The binder covers a patch of strands, helix and loops on a TfoX N-terminal domain-containing protein from Lysobacter, where hydrophobic side chains lie among polar and charged ones. All structures and binding outcomes here come from evaluating modelled interfaces, not from measurement.

Target sequence: MPDSKPPRHIPRDGAFSGLSMPAVAHLLADGDRIVGGIARRYGEYALVLGGRVMASTESPGMAIAMLRHARVTLSSGPVPLSIDIAPDLQLPAMEEAASEGMELEAWLAALETERRERADGRGATRQ

Starting nanobody: EVQLVESGGGVVQPGGSLRLSCVASRITSNLVFMAWYRQTPGNQRDWLATIINGGSAWYADSVKGRFTVSRDNAKNTVYLQMNSLRPEDTALYYCRDIIHDYWGQGTLVTVSS

Folding the sequences together gives this model.
């Protein structure tokens, strides 16, 4: 069974201000300023940017893929951005990849393709 | 779907000041990562400043110390305060919602004697 006890810590950086959700990954500007990340909440992983939840998923791999996409998107505003992923997200993502018969990076690439196709499919299904 | 509308441009003398506004057309828009750019004829858009919802901001070296980006979340508005304006600041100024890649139509700033 996954860990059933929710974390209690509130991040001190303004990116998570007002959210009572522990971070399992950070999006960092200038190497040290938290501007977003992945928060763990009951049964899910939430993408947080600028203190707001943007998306949620039950998949730790999809959470990483979403965070990587956010980093790329936000880097077009030429702020140096990096990602710091805690073991509490990395290890479940690796286990998910293994259950699909893949190394983590291959699994994340497949999930990025799925994420992009869902975004394009939303446009296509508008007719 | 969200439309960004810049305003506040105009003609100003060198050394003068202007404040630009960027308002989202939908009151429920999340202006989480907002940026200002400018463009002169025949050139690519130059990034000027980025601000996040928490108020942290980053600036291009060419405007650091003269321009200040700020936000009013209750009004769905981002501002660019431009001080000590120079003729080379003459440009069409755009705001951008970086996450969604929305752009405004731009507001013209002319710095001229």
């Amino acid at each position: 069974m996954p860990d059933s006890k929710p974390p209690r810590h509130i991040p001190r950086d303004g990116a998570f201000s007002g959210l009572s959700m522990p971070a399992v990954a950070h999006l960092l500007a200038d190497g040290d300023r938290i501007v977003g990340g992945i928060a763990r909440r009951y049964g899910e992983y939430a993408l947080v940017l600028g203190g707001r939840v943007m998306a949620s998923t039950e998949s730790p791999g999809m959470a990483i893929a979403m965070l990587r996409h956010a980093r790329v998107t936000l880097s077009s505003g030429p702020v140096p951005l990096s990602i710091d992923i805690a073991p509490d997200l990395q290890l479940p993502a690796m286990e998910e990849a293994a259950s699909e018969g893949m190394e983590l990076e291959a699994w994340l690439a497949a999930l990025e393709t799925e994420r992009r196709e869902r975004a394009d499919g939303r446009g296509a299904t508008r007719q | 779907e969200v439309q960004l509308v810049e305003s506040g441009g105009g003609v100003v003398q060198p050394g003068g000041s202007l404040r630009l506004s960027c308002v989202a057309s939908r009151i429920t828009s999340n202006l989480v990562f907002m940026a200002w750019y400018r463009q002169t004829p025949g050139n690519q858009r130059d990034w000027l400043a980025t601000i996040i919802n928490g108020g942290s901001a980053w600036y291009a070296d060419s405007v650091k110390g003269r321009f200040t980006v700020s936000r009013d979340n209750a009004k769905n508005t981002v501002y660019l305060q431009m001080n000590s304006l120079r003729p080379e600041d003459t440009a069409l100024y755009y705001c951008r919602d970086i996450i969604h890649d929305y752009w405004g139509q731009g507001t013209l700033v002319t710095v001229s004697s």

Numbering is sequential along each chain, not by an antibody scheme. Each candidate makes replacements in the parent, the best binder so far, and is compared with it.

## Candidate 1: F33M, S56G, R96S

In CDR1, F33 rests against target V35 and L74. S56 in CDR2 grazes target R33, and R96 in CDR3 hydrogen-bonds to target S76. The variant is predicted to be a compromised binder. It has no reliable pose, and the lost ring or the lost hydrogen bond could each be responsible.

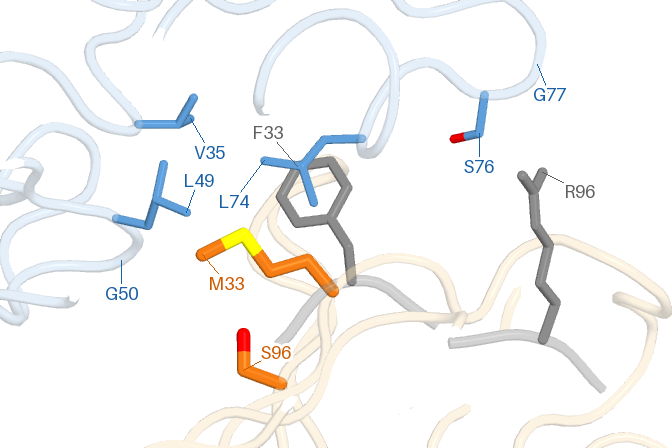
F33M and R96S near target V35, L74 and S76, with old side chains gray, new ones orange and target residues blue. These views use one predicted model apiece and draw its polar contacts as dashes; the discussion ignores those that don't recur across predictions.

## Candidate 2: N30L, W58Y, I99W

N30 in CDR1 touches target R52, and I99 in CDR3 touches target L49. W58 in CDR2 covers target A29, R33, V35 and V79 and hydrogen-bonds to D30. With these replacements, predicted affinity rises, and the candidate becomes the parent.

W99 spreads across target L49, M54, H69, A70, T73 and L74, whereas L30 only brushes R52 and Y58 keeps just A29 and V79. The broad indole covering a largely hydrophobic patch is the likeliest source of the gain, though no variant isolates it.

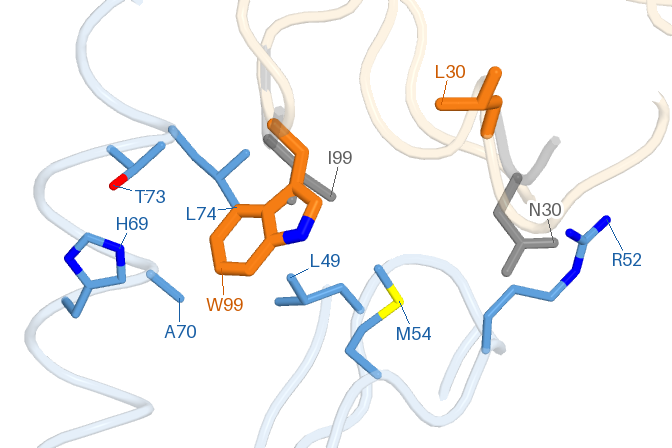
I99W and N30L near target L49, R52, M54 and L74.

## Candidate 3: V32S, Y58R

V32 in CDR1 contacts target L49, R52 and M54, while Y58 lies against target A29 and V79. The computed verdict is much worse binding. No dependable pose emerges, plausibly because both replacements put strongly polar groups against nonpolar surface.

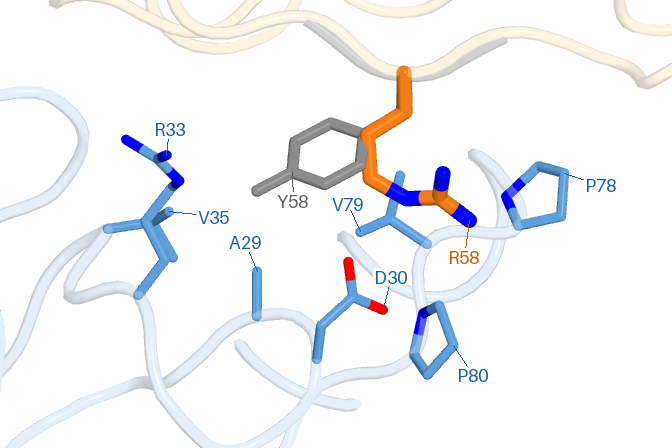
Y58R, overlaid on the parent's pose, near target A29, R33 and V79.

## Candidate 4: F33H

Only F33, which meets target V35 and L74, changes. Predicted binding strength shrinks sharply, and the pose becomes uncertain. Histidine keeps a ring, but a smaller, polar one that probably suits these aliphatic neighbours poorly.

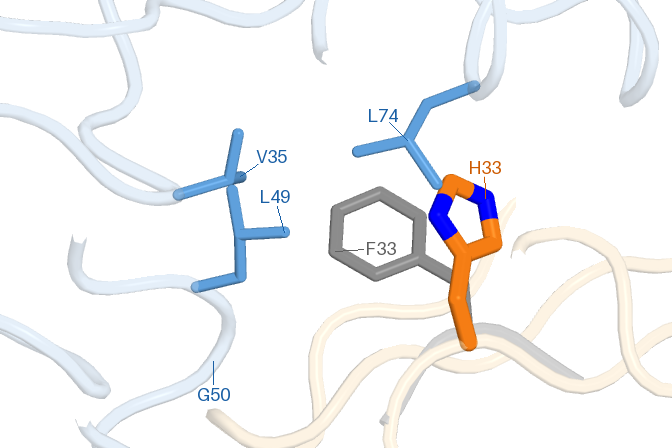
F33H, overlaid on the parent's pose, near target V35 and L74.

## Candidate 5: S56Q, Y58I

S56 sits at the edge of target R33, and Y58 leans on target A29 and V79. With both replaced, the binder's hold is expected to loosen greatly. The model cannot place it reliably. Branched isoleucine may be a poor substitute for a flat ring, although glutamine could also contribute.

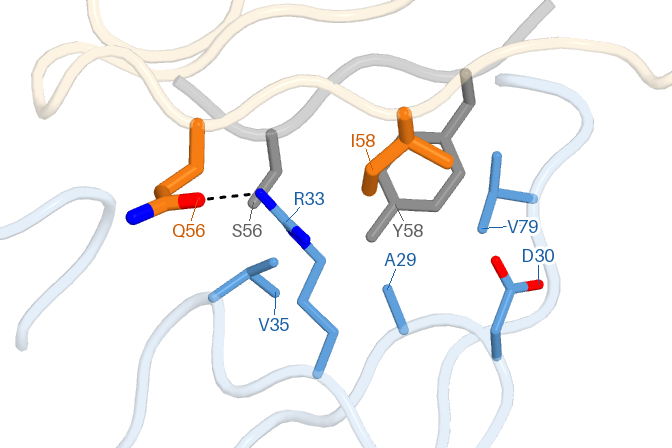
Y58I and S56Q near target A29, R33 and V79.

## Candidate 6: I98L, Y102D

Both positions are in CDR3, where I98 touches target L74 and Y102 has no consistent partner. This variant behaves as a weaker binder in the prediction. With its pose unresolved, contacts cannot tell whether the altered branching or the new charge matters.

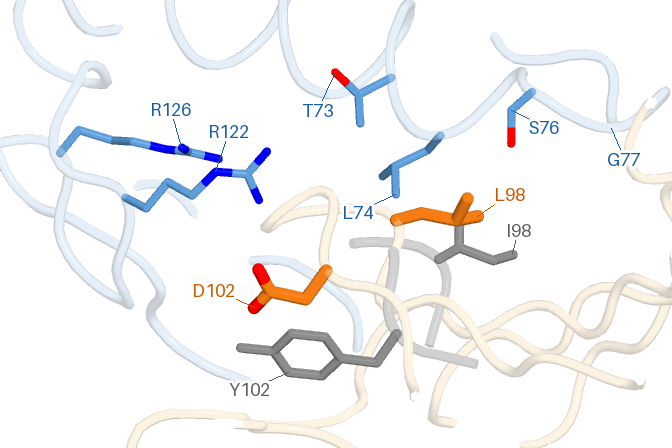
I98L and Y102D with target T73, L74, R122 and R126.

## Candidate 7: S29T, F33L, Y58F

S29 in CDR1 skims target R52, F33 meets target V35 and L74, and Y58 meets target A29 and V79. Modelled affinity falls steeply, leaving no trustworthy pose. The replacements look conservative, but leucine may underfill the space of F33, and phenylalanine lacks the hydroxyl of Y58.

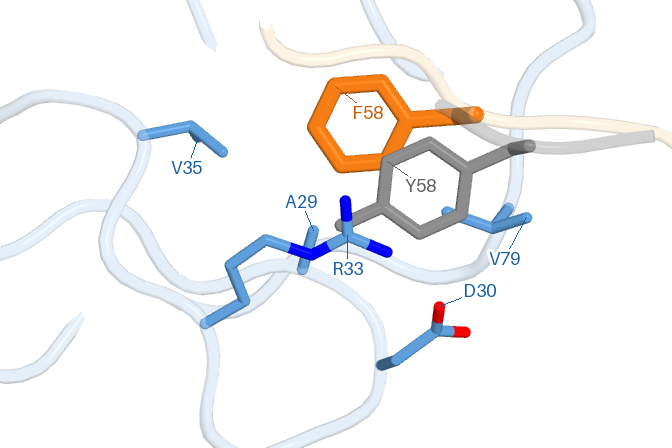
Y58F near target A29, D30 and V79.

## Candidate 8: F33P

The contact of F33 with target V35 and L74 is again changed alone. The predicted verdict is far weaker binding, with no settled pose. Proline removes the aromatic ring and constrains the backbone, so both packing and loop shape may suffer.

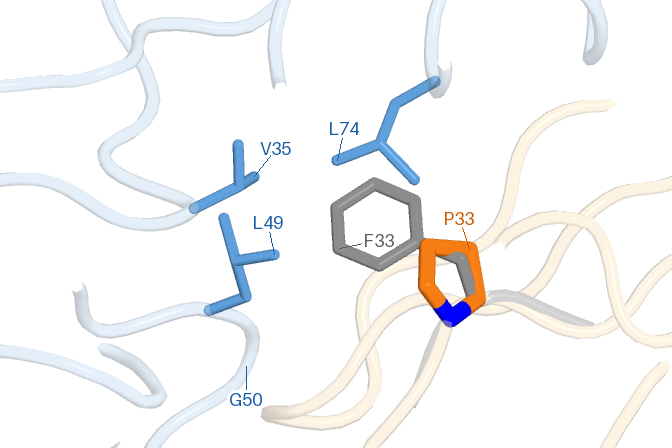
F33P, overlaid on the parent's pose, near target V35 and L74.

## Candidate 9: L30I, Y58S, R96L

L30 brushes target R52, Y58 contacts target A29 and V79, and R96 hydrogen-bonds to the side chain and backbone of target S76. Computed binding strength drops heavily. The pose is undetermined, but serine offers little packing surface and leucine cannot replace arginine's hydrogen bonds, so either could explain the loss.

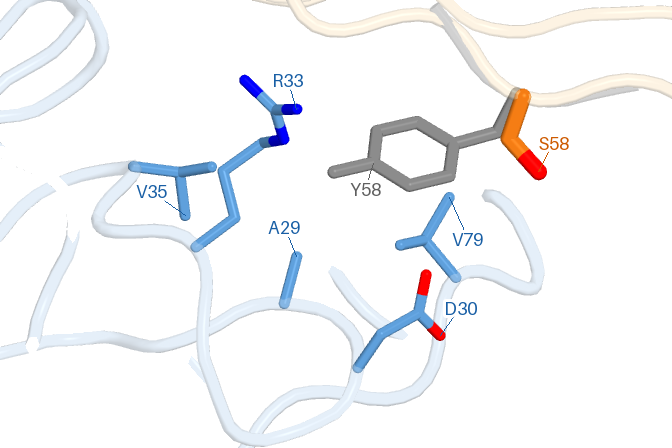
Y58S, overlaid on the parent's pose, near target A29 and V79.

## Candidate 10: S29A, F33M

S29 makes slight contact with target R52, and F33 sits against target V35 and L74. The binder's hold is predicted to weaken markedly, and no clear pose is found. Since S29 is peripheral, the likelier cause is that flexible methionine fails to reproduce the rigid face of phenylalanine.

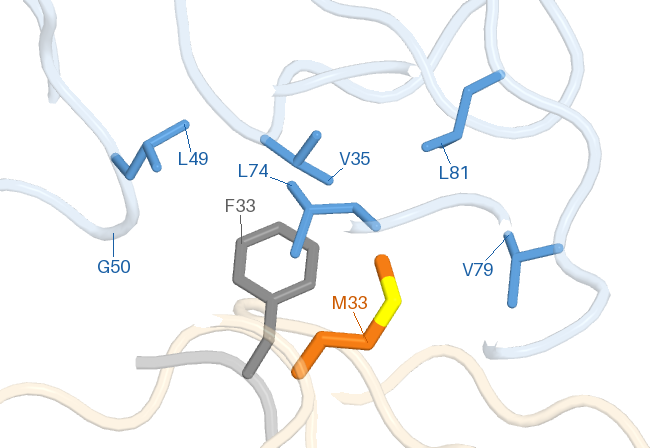
F33M near target V35, L74, V79 and L81.

## Candidate 11: N53F, S56V

In CDR2, N53 hydrogen-bonds to the backbone of target G50, and S56 just reaches target R33. The variant is predicted to be an improved binder and becomes the parent.

F53 lies against target G14 and G50, and V56 against target R33. Glycines leave backbone exposed for a ring to cover, and arginine's stem offers nonpolar contact, so both replacements may help. Elsewhere, F33 gains target V79 and L81, and Y58 hydrogen-bonds to target D30. V32 loses target R52 and M54, and I52 loses target V35.

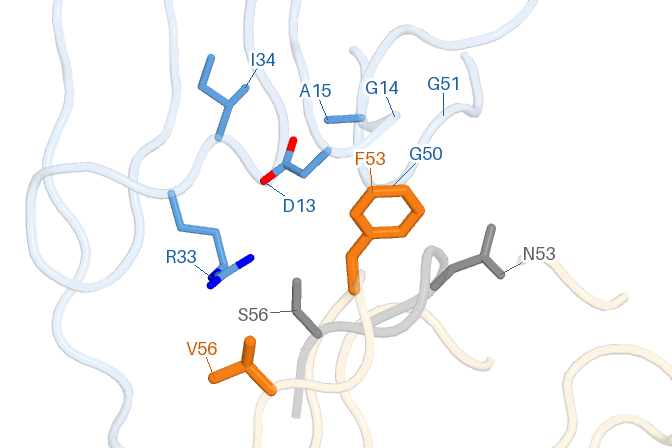
N53F and S56V near target G14, R33 and G50.

## Candidate 12: G54D

G54 in CDR2 has no lasting contact with the target. With aspartate there, predicted affinity rises, and this candidate becomes the parent.

D54 forms a salt bridge with target R33, the probable reason for the gain. Framework W47 also gains packing and a backbone hydrogen bond at target G77, while target V35 trades contact with F33 for contact with F53.

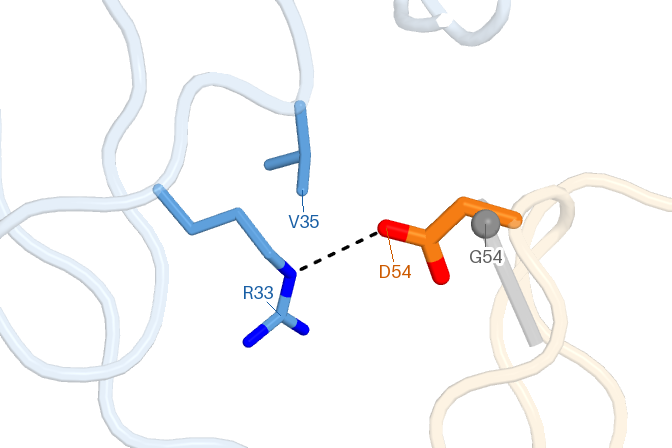
G54D near target R33 and V35.

## Candidate 13: L30F, F53L, V56I

L30 contacts target R52, F53 covers target V35 and G50, and V56 touches target R33. The modelled verdict is much poorer binding.

F30 and I56 keep their partners, but L53 retains only G50. The pose shifts, and although I52 regains target V35, the D54 salt bridge breaks and F33 leaves target V79 and L81. Preserving hydrophobicity while changing shape seems enough to displace neighbouring contacts.

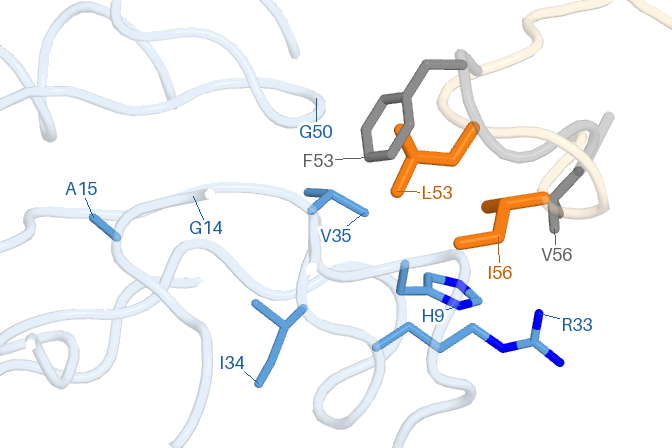
F53L and V56I near target R33, V35 and G50.

## Candidate 14: V32F, D54T, I98M

V32 touches target L49, D54 pairs with target R33, and I98 lies against target L74 and G77. Predicted binding strength declines sharply.

F32 reaches target L49, G50 and M54, but T54 only grazes R33 and M98 only skims target T73, L74 and S76. In the shifted pose, W47 and Y58 lose hydrogen bonds to target G77 and R33, respectively, and I52 leaves target V79. The lost charge pair and looser packing probably outweigh anything the larger ring adds.

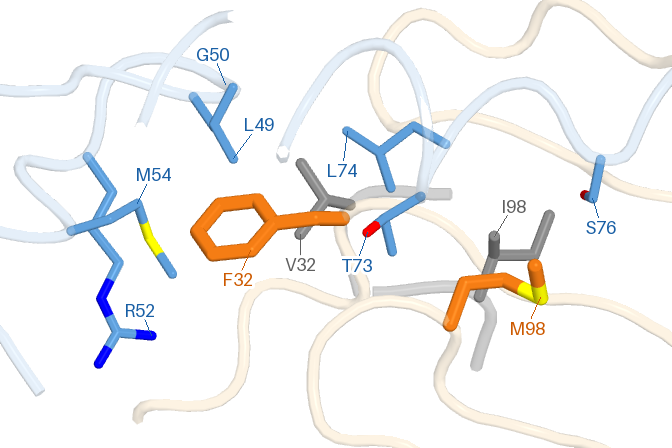
V32F and I98M near target L49, M54 and L74.

## Candidate 15: D54Y

This replacement alters only D54, the salt-bridge partner of target R33. The binder's hold is expected to loosen.

Y54 touches target H9 instead. F33 regains target V35, but W47 loses its hydrogen bond to target G77 and I52 leaves target V79. A neutral ring apparently cannot make up for the charge pair.

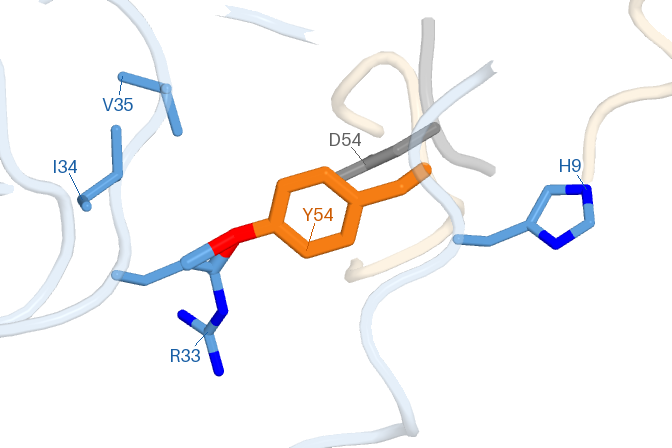
D54Y near target H9 and R33.

## Candidate 16: D54E, Y58K

D54 pairs with target R33, while Y58 hydrogen-bonds to target D30 and R33 and rests against D30, V79 and P80. The variant behaves as a severely compromised binder in the model.

E54 keeps the charge but finds no stable partner. K58 forms a salt bridge with D30 and still touches V79. The pose shifts, F33 swaps target V79 for V35, and W47 leaves target G77. Geometry seems to matter as well as charge, though the two replacements cannot be separated.

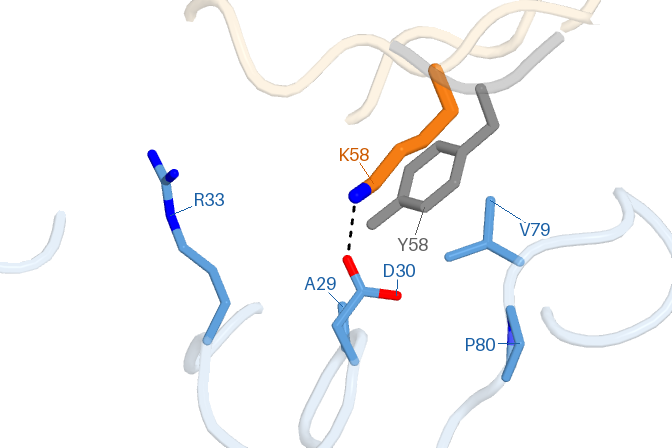
Y58K near target D30, R33 and V79.

## The resulting design

Candidate 12 is the best overall, carrying N30L, N53F, G54D, S56V, W58Y and I99W. It is predicted to bind far better than the start, with a confidently modelled interface.

Final sequence: EVQLVESGGGVVQPGGSLRLSCVASRITSLLVFMAWYRQTPGNQRDWLATIIFDGVAYYADSVKGRFTVSRDNAKNTVYLQMNSLRPEDTALYYCRDIWHDYWGQGTLVTVSS

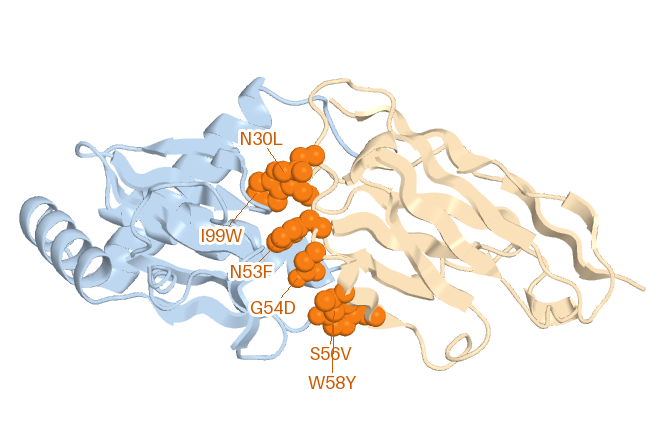
The final complex, with the target pale blue, the binder pale orange and side chains that differ from the start as orange spheres.

The predictions favor aromatic coverage of the target's nonpolar surface: binder F33 against L74, V79 and L81, W99 across the patch from L47 and L49 to the helix, and F53 over V35 and G50. Binder V32, I52 and I98 add compact hydrophobic contacts, while W47 and T50 hydrogen-bond to the backbone of target G77.

Around target R33 and D30, they favor a short acidic side chain at binder position 54, valine at 56, and tyrosine at 58 for both packing and hydrogen bonding.

Single replacements support F33 and D54 most directly, while the other preferences rest on combined changes or modelled contacts. The predictions argue against polar or nonaromatic residues at binder position 33, against giving up the salt bridge or Y58, and against assuming that a similar side chain will fit equally well.